# Substitutions in an antibody Fv directed against SdhE

The target was the FAD assembly factor SdhE from Candidatus Pelagibacteraceae.

Target sequence: MDSNRQNLINKIKYRAQYRGTKEMDLFVYKFVNEIVENLNLEELEDLNKLINLGDEELIKISESKDNQNLSKVIIKLREFKEKY

Starting Fv, numbered sequentially along each chain: VH: QVQLVQSGAEVKKPGSSVKVSCKASGGSINNFQVSWVRQAPGQGLEWMGWIAAKFDITNYAQKFQGRVIITADESSNTAYMELNSLKSEDTAVYYCAKMDPVTVTDEFPSPDDAFDIWGQGTMVTVSS VL: DIVLTQTPLSLPVSLGDQASISCRSSQSLVDSNGNNYLHWYLQKPGQSPKLLIYKASNRASGVPDRFSGSGSGTDFTLKISRVEAEDLGVYFCSQGYKRAPYTFGAGTKLELK

This is the structural model for those sequences.
Amino acid sequence: MDSNRQNLINKIKYRAQYRGTKEMDLFVYKFVNEIVENLNLEELEDLNKLINLGDEELIKISESKDNQNLSKVIIKLREFKEKY
Amino acid sequence: QVQLVQSGAEVKKPGSSVKVSCKASGGSINNFQVSWVRQAPGQGLEWMGWIAAKFDITNYAQKFQGRVIITADESSNTAYMELNSLKSEDTAVYYCAKMDPVTVTDEFPSPDDAFDIWGQGTMVTVSS
Amino acid sequence: DIVLTQTPLSLPVSLGDQASISCRSSQSLVDSNGNNYLHWYLQKPGQSPKLLIYKASNRASGVPDRFSGSGSGTDFTLKISRVEAEDLGVYFCSQGYKRAPYTFGAGTKLELK
Repeated sequence: MDSNRQNLINKIKYRAQYRGTKEMDLFVYKFVNEIVENLNLEELEDLNKLINLGDEELIKISESKDNQNLSKVIIKLREFKEKY
Repeated sequence: QVQLVQSGAEVKKPGSSVKVSCKASGGSINNFQVSWVRQAPGQGLEWMGWIAAKFDITNYAQKFQGRVIITADESSNTAYMELNSLKSEDTAVYYCAKMDPVTVTDEFPSPDDAFDIWGQGTMVTVSS
Repeated sequence: DIVLTQTPLSLPVSLGDQASISCRSSQSLVDSNGNNYLHWYLQKPGQSPKLLIYKASNRASGVPDRFSGSGSGTDFTLKISRVEAEDLGVYFCSQGYKRAPYTFGAGTKLELK
């Protein structure tokens, strides 16, 4: 069992609940729970940076049509937003 | 039952720093968040920031960003708040307060995102 | 930041009176699950604040049933059915909906006429 990876997962789940408004944190927490177990360590670090952004910036990214410099977690965020 | 006991009153000069301690008993600081809230004389309450000691996650009010540092020492079960570059308007009572982790799907009401246990307060006076 | 506006700022009473304190939020504090993240604290003279009501209407442990909270969304009320001497002090509402920063109302001083 990779305790370092699991510790990062636990930290990401915790942070997702304590970053913005209750409603936005509900959205982010559901998103994180859907994808976190399928991410490698590098992708988990990307996710951690993504969820550290403020609500306004996250909403902009989730709704953006700009296809330049997309990370895997940003792609998954847009897909999650579409079906949410 | 968790209790929070703070360090004693301090008198400071402008431009200096203060570091207030908040020692928990009756529970580990890894199990809850510690917030810092201040109250200027005769005024209301102003949230400064919190720490989740288990993950070393901090969050600061923008007004204090760059001047406040919140830390925790798990071995002594103590949280700390350091406020730098003190000004006379920083004269206040500084409280630490406990907040339990939120449960996203909990159907039972709980006091998450409320400050359910408070320290006794630490008077910090900044004067020339 | 979410601004909480309390009225009145000073509430003179006689012991045994009913008291009512209002808190209005600049933004809705209710989530899609129906929880209202509005809390009430009492700060007695010379003491730290103490949680009275959480999530609009739930009494904290040890709080007498003469305290009740109501409201939803942006408008909230704290009521004391019969004021006792130990109820005197400053009442604060606070919001836990937007976490950075958590914010407080300016306070309502409950005091004897």

All complex structures were predicted, and effects on binding were inferred from those models rather than measured.

## The light chain at the target's Thr21 and Lys22

Variant 1, VH Phe108→Tyr + VL Ser32→Pro + VL Tyr37→Asp, was predicted to be beneficial and became the incumbent, the best design so far. In CDR-L1, VL Ser32 had hydrogen-bonded to the target's Glu23, whereas proline packed against Lys22, Glu23 and Leu26 at the start of a target helix. VL Asp37 kept the tyrosine's packing on Lys22 and added a salt bridge, a natural pairing for a lysine. Neither residue at VH 108 made steady contact, though elsewhere VH Val104 reached the target's Asp25 and Leu26. With the substitutions made together, none could be credited individually.

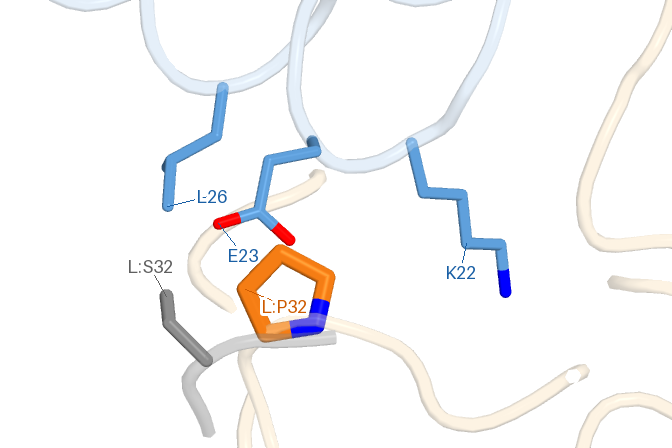
VL Ser32→Pro beside target Lys22, Glu23 and Leu26, with the old side chain gray, the new one orange and the target's residues blue. Each close-up shows one of several predicted models, with close polar atoms joined by dashes; the text counts only contacts that most of the models share.

Variant 2 carried VL Lys98→Asp in CDR-L3. It was expected to be a stronger binder and replaced the incumbent. Both side chains packed on the target's Thr21, and a hydrogen bond from VH Asn59 to the backbone of target Tyr18, gained in variant 1, was lost, so the contacts did not explain the improvement. Plausibly, a negative charge was better suited to a stretch of target containing Arg19 and Lys22.

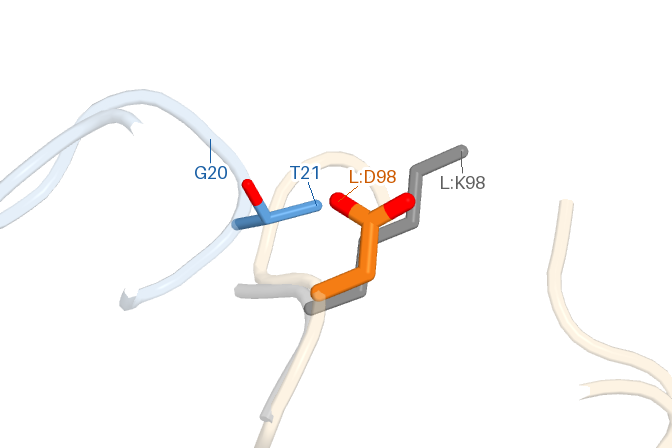
VL Lys98→Asp beside target Gly20 and Thr21.

## The CDR-H3 loop

VH Pro109→Asn, in variant 3, was predicted to be neutral and was not kept. Neither proline nor asparagine touched the target steadily, which suggested that this side chain had little part in the interface.

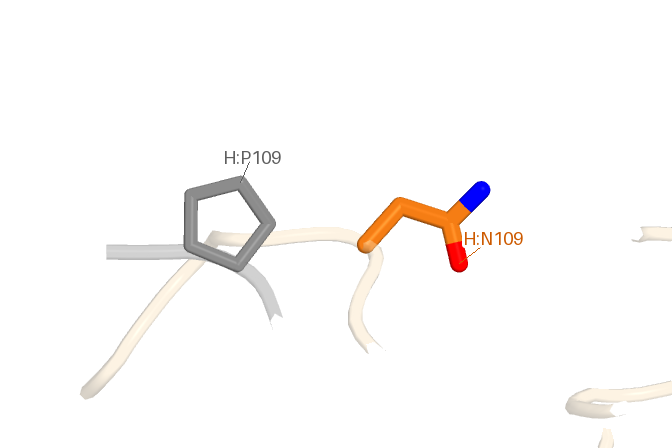
VH Pro109→Asn in superposed models, with no target residue near enough to draw.

For variant 4, VH Ser110→Thr, the predicted effect was also neutral, and the incumbent stayed. The substitution added only a methyl group at a position that lacked stable contact with SdhE before and after.

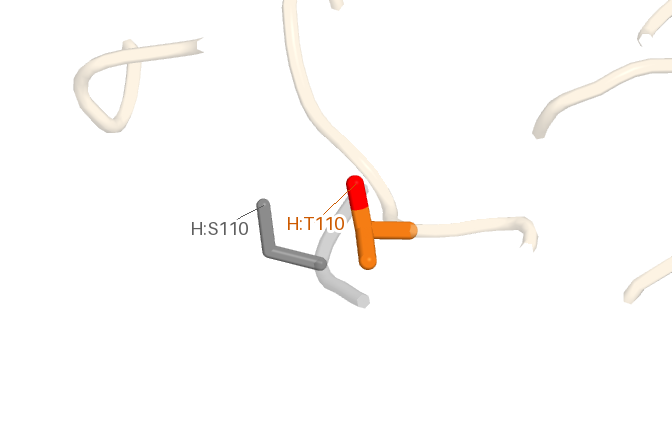
VH Ser110→Thr, with no target residue within drawing range.

Variant 5 introduced VH Pro111→Gly, which was predicted to be beneficial and was carried into the new incumbent. The proline had made no steady contact, but the glycine backbone hydrogen-bonded to the target's Lys22. Farther back in the loop, VH Asp100 gained packing and a hydrogen bond with target Tyr18, and VH Val102 packed on target Tyr14. Exchanging the most constrained residue for the most flexible probably let CDR-H3 settle into a closer fit.

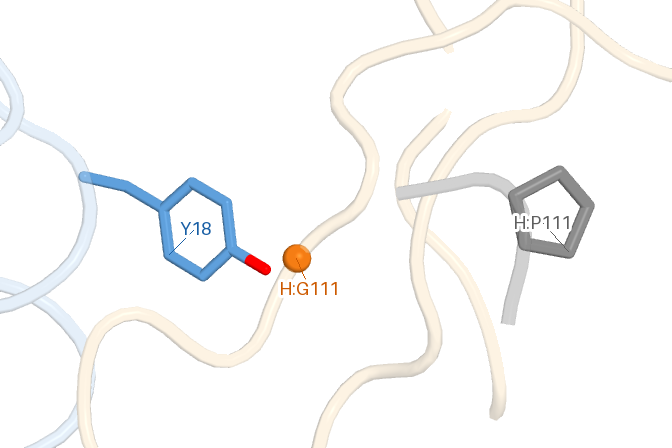
VH Pro111→Gly in superposed models, with target Tyr18.

## Both chains around the target's Lys22

Variant 6 combined VH Pro101→Ile + VH Asp113→Glu + VL Asp98→Gln. It was expected to be a much weaker binder and was discarded. VH Ile101 packed on target Tyr14, which the proline had only grazed, and VL Gln98 still lay against target Thr21. However, the longer VH Glu113 packed on target Lys22 without the aspartate's salt bridge, showing that conserving a charge need not conserve its geometry. The contacts that VH Asp100 and VH Val102 had just gained also vanished.

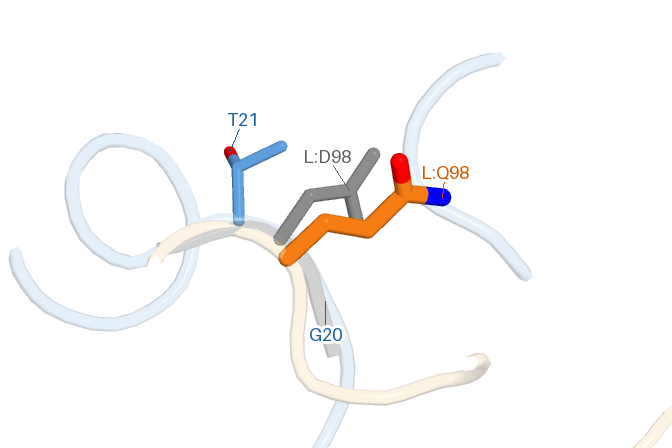
VL Asp98→Gln beside target Gly20 and Thr21.

In variant 7, VH Tyr108→Phe + VL Asn33→Lys + VL Asp37→Tyr was predicted to be strongly deleterious, so the incumbent stood. VH Tyr108 had by now come to rest on the target's Leu26 and Tyr29, whereas phenylalanine lay on Lys22 and Leu26. Restoring VL Tyr37 removed a salt bridge to Lys22, while VL 33 stayed out of steady contact. VH Asp100 again left target Tyr18. The lost charge pair was a plausible cause, although it was not tested alone.

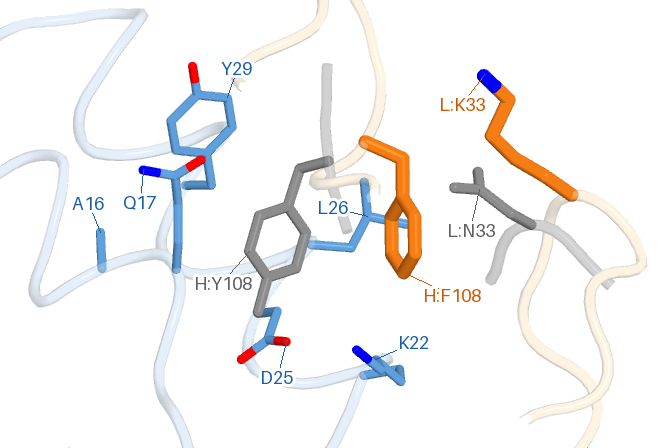
VH Tyr108→Phe + VL Asn33→Lys near target Lys22, Asp25, Leu26 and Tyr29.

Variant 8, VL Tyr97→Asp, was expected to bind far more weakly and was rejected. The tyrosine had packed on the target's Thr21 and Lys22 and formed a backbone-to-backbone hydrogen bond with Lys22. With aspartate, no reliable binding pose emerged. An acid near this lysine was evidently not always welcome, and the tyrosine's size and shape probably mattered more here.

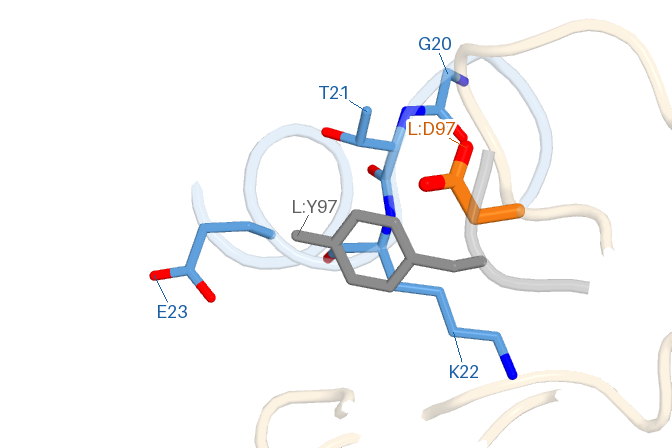
VL Tyr97→Asp overlaid on the incumbent's pose, with target Gly20, Thr21, Lys22 and Glu23.

Variant 9 contained VH Ala52→Gly + VL Pro32→Arg + VL Tyr97→Gln, a combination predicted to be highly deleterious and not retained. It removed the methyl group resting on target Tyr14, the proline against target Lys22, Glu23 and Leu26, and the aromatic ring at VL 97. The complex could not be modelled with confidence. Given variant 8, losing the ring may have been enough.

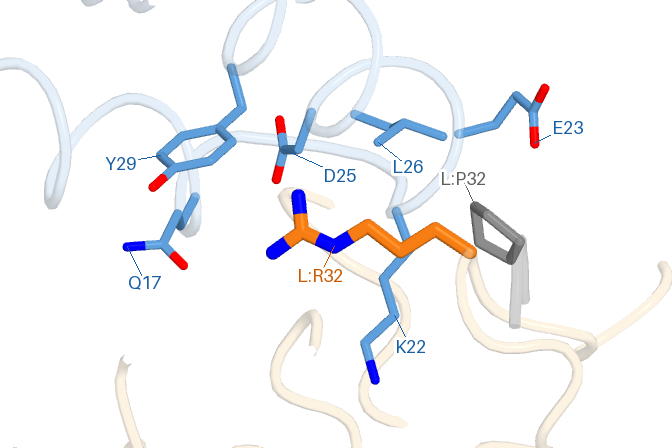
VL Pro32→Arg overlaid on the incumbent's pose, near target Lys22, Glu23 and Leu26.

## The heavy chain along the target's Tyr14 helix

VH Val104→Tyr + VH Thr105→Ser + VH Ser110→Gly made up variant 10, which was expected to be a far weaker binder and was dropped. In the incumbent, VH Val104 sat against the target's Asn10, Lys13 and Tyr14; tyrosine instead met Lys13, Gln17 and Tyr29. VH Ser105 kept the threonine's backbone hydrogen bond to target Tyr29 and added one to target Asn33, while VH 110 remained uninvolved. The pose shifted, separating VH Asp100 from target Tyr18 and VH Val102 from target Tyr14, perhaps because the large ring could not fit where valine had.

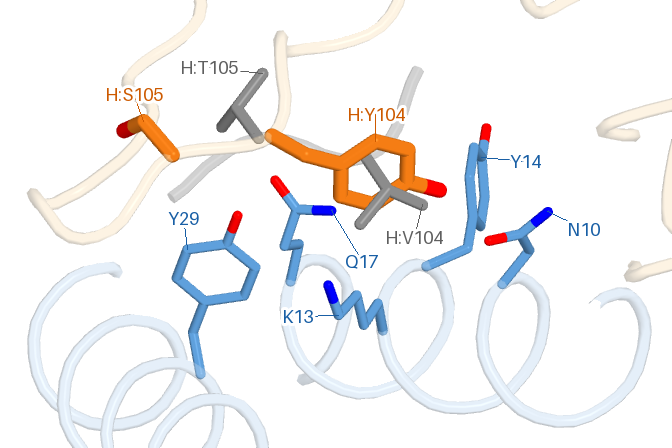
VH Val104→Tyr + VH Thr105→Ser in superposed models, with target Asn10, Lys13, Tyr14, Gln17 and Tyr29.

Variant 11 placed VH Thr58→Arg in CDR-H2. The prediction was strongly deleterious, and threonine was kept. It had only brushed the target's Arg15, and arginine made no lasting contact, although the hydrogen bond between VH Asp100 and target Tyr18 disappeared. Repulsion from Arg15 was conceivable, but the local contacts did not account for so large an effect.

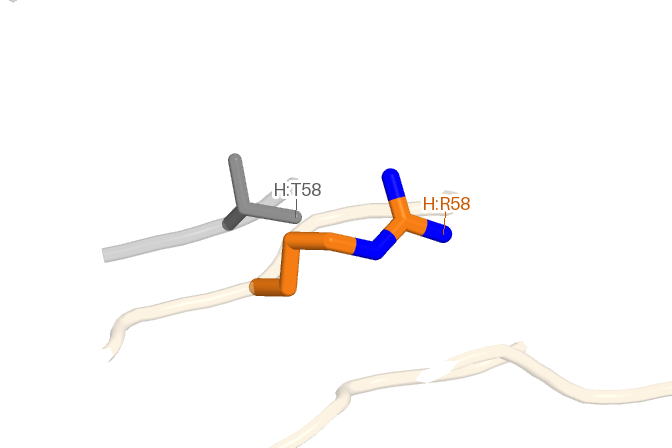
VH Thr58→Arg, with no target residue close enough to show.

## CDR-L1, CDR-L3 and the heavy-chain loops

With VL Pro32→Gln, variant 12 was expected to be a weaker binder and did not displace the incumbent. Glutamine preserved the packing on target Leu26 but not on Lys22 or Glu23, and VH Asp100 no longer packed on target Tyr18. This single substitution supported a role for proline itself, whose compact, rigid ring probably fitted the start of the helix better than a flexible polar chain.

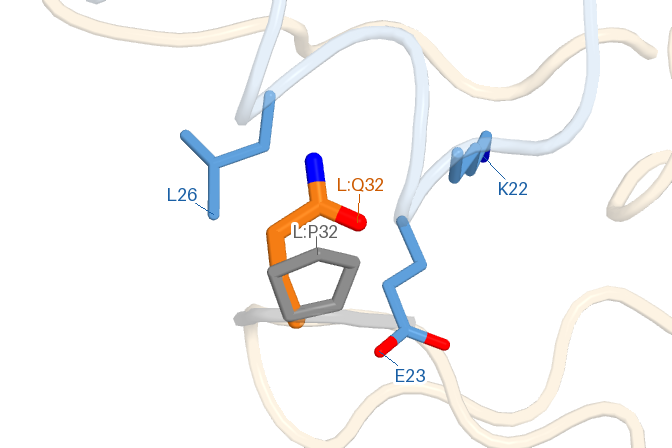
VL Pro32→Gln beside target Lys22, Glu23 and Leu26.

Variant 13, VH Ile57→Met + VL Tyr97→Trp + VL Arg99→Lys, was predicted to be severely deleterious and was set aside. VH Ile57 had packed on the target's Lys11 and Arg15. VL Arg99 had packed on target Tyr18 and Lys22, hydrogen-bonded to the backbone at Gln17 and Gly20, and formed a salt bridge with Asp25, despite the like charge of Lys22 nearby. The variant had no dependable pose. Lysine may have been unable to reproduce arginine's network, or tryptophan may have been too large for VL 97.

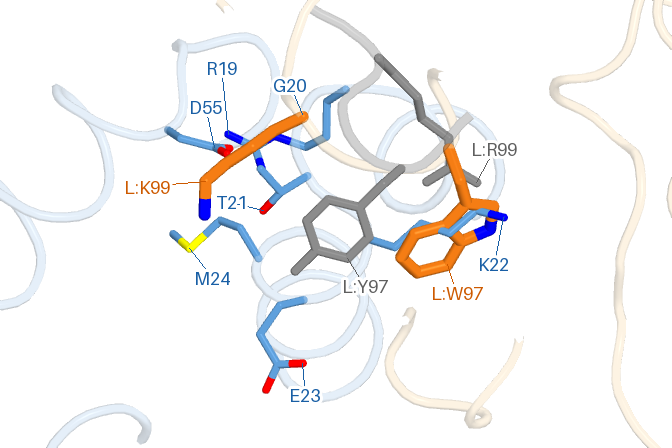
VL Arg99→Lys + VL Tyr97→Trp overlaid on the incumbent's pose, near target Arg19, Gly20, Thr21, Lys22 and Glu23.

VL Asp98→Tyr, in variant 14, was expected to give a much weaker binder, and aspartate remained. Tyrosine still packed on target Thr21, but VH Asp100 lost its hold on target Tyr18 and VH Tyr108 left target Tyr29. Touching Thr21 was apparently insufficient, consistent with a preference for negative charge at VL 98.

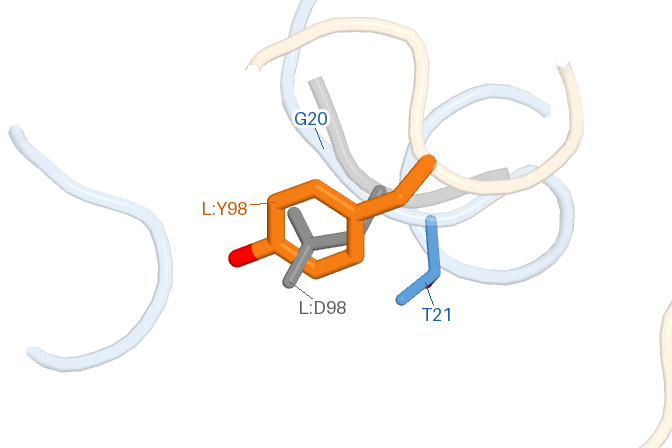
VL Asp98→Tyr beside target Gly20 and Thr21.

Variant 15 joined VH Pro109→Thr + VL Gly96→Glu + VL Asp98→Thr. Predicted to be strongly deleterious, it was not adopted. VL Glu96 formed a salt bridge with target Lys22, which glycine had hardly reached, but VL Thr98 only skimmed target Gly20 and Thr21. VH 109 still made no steady contact. CDR-H3 rearranged, with VH Val102 moving from target Tyr14 to Tyr18 and VH Asp100 losing Tyr18. The added charge pair evidently did not offset these changes.

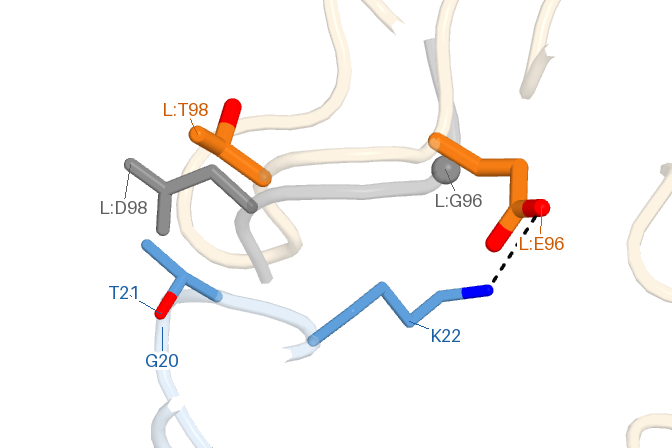
VL Asp98→Thr + VL Gly96→Glu near target Gly20, Thr21 and Lys22.

For variant 16, VH Ile57→Pro + VH Asp112→Glu + VL Ala100→Ser, far weaker binding was expected, and the incumbent was retained. VH 57 moved from the target's Lys11 and Arg15 to Tyr14 and Tyr18. VH Glu112 lost the aspartate's marginal contact with target Lys22, and VL 100 stayed at the fringe near target Gly20. Although CDR-H2 found new contacts, VH Gln33 and VH Trp50 lost interactions with Tyr14, as did VH Asp100 with Tyr18. Proline may have distorted the loop.

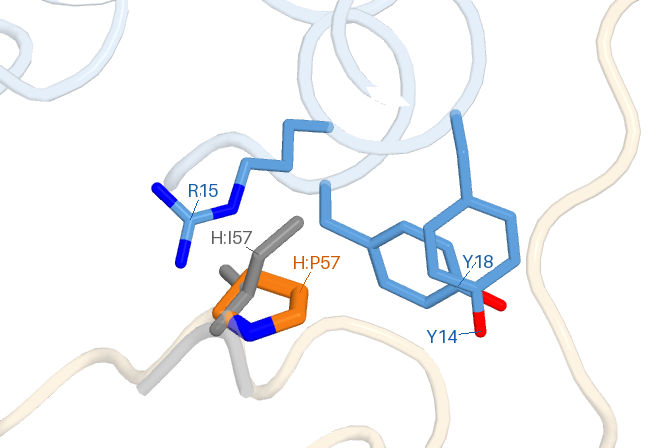
VH Ile57→Pro in superposed models, with target Tyr14, Arg15 and Tyr18.

Variant 17, VL Asp98→Gly, was predicted to be highly deleterious and was rejected. Glycine gave up the packing on target Thr21 and scarcely touched Gly20, while VH Val104 replaced VH Tyr108 against target Tyr29. Since lysine, tyrosine and glycine each fared worse than aspartate in single substitutions, a short acidic side chain appeared to suit this position.

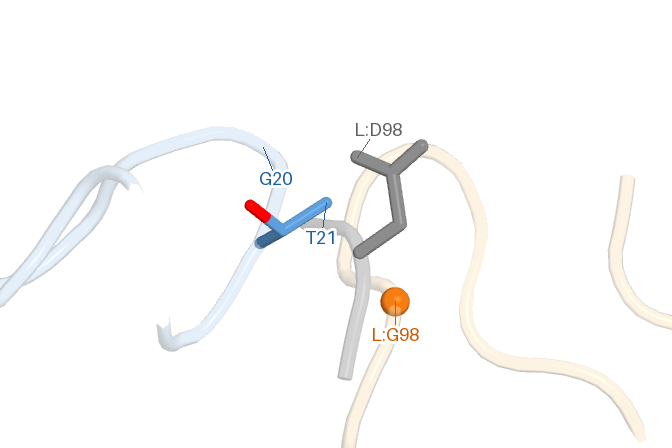
VL Asp98→Gly beside target Gly20 and Thr21.

## The complete interface

The best design was variant 5, carrying VH Phe108→Tyr + VH Pro111→Gly + VL Ser32→Pro + VL Tyr37→Asp + VL Lys98→Asp. Its interface was modelled with confidence, and it was expected to be a much stronger binder than the starting Fv.

Final sequence: VH: QVQLVQSGAEVKKPGSSVKVSCKASGGSINNFQVSWVRQAPGQGLEWMGWIAAKFDITNYAQKFQGRVIITADESSNTAYMELNSLKSEDTAVYYCAKMDPVTVTDEYPSGDDAFDIWGQGTMVTVSS VL: DIVLTQTPLSLPVSLGDQASISCRSSQSLVDPNGNNDLHWYLQKPGQSPKLLIYKASNRASGVPDRFSGSGSGTDFTLKISRVEAEDLGVYFCSQGYDRAPYTFGAGTKLELK

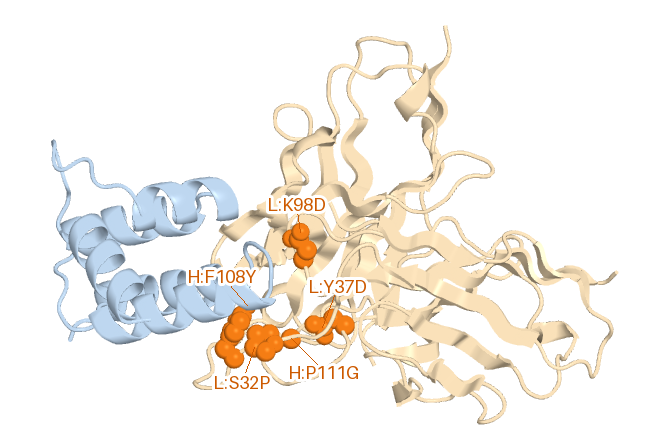
The whole final complex, with the target pale blue, the Fv pale orange and side chains that differ from the start as orange spheres.

The predictions favored a binder that surrounded the target's Lys22 with short acidic side chains at VH 113, VL 31 and VL 37, helped by a flexible glycine at VH 111. Beside these, they favored proline at VL 32 against the start of the helix, tyrosine at VL 97 and aspartate at VL 98 against Thr21. Arginine at VL 99 linked the target's backbone to its Asp25, though it was never replaced alone.

On the heavy-chain side, the favored arrangement enclosed the target's Tyr14 and Tyr18 with aromatic VH Trp50 and VH Phe55, small nonpolar VH Ala52, VH Val102 and VH Val104, and hydrogen bonds from VH Gln33 and VH Asp100. The bond from VH Asp100 to Tyr18 was missing in many variants predicted to be weaker. VH Ile57 covered target Lys11 and Arg15, and VH Tyr108 covered target Leu26 and Tyr29, while VH 109 and VH 110 tolerated the single substitutions tried.

The predictions argued against replacing VL Tyr97, VL Asp98 or VL Pro32, against arginine at VH 58, and against combinations that gained a local contact while disturbing the fit around the target's Tyr14 and Tyr18.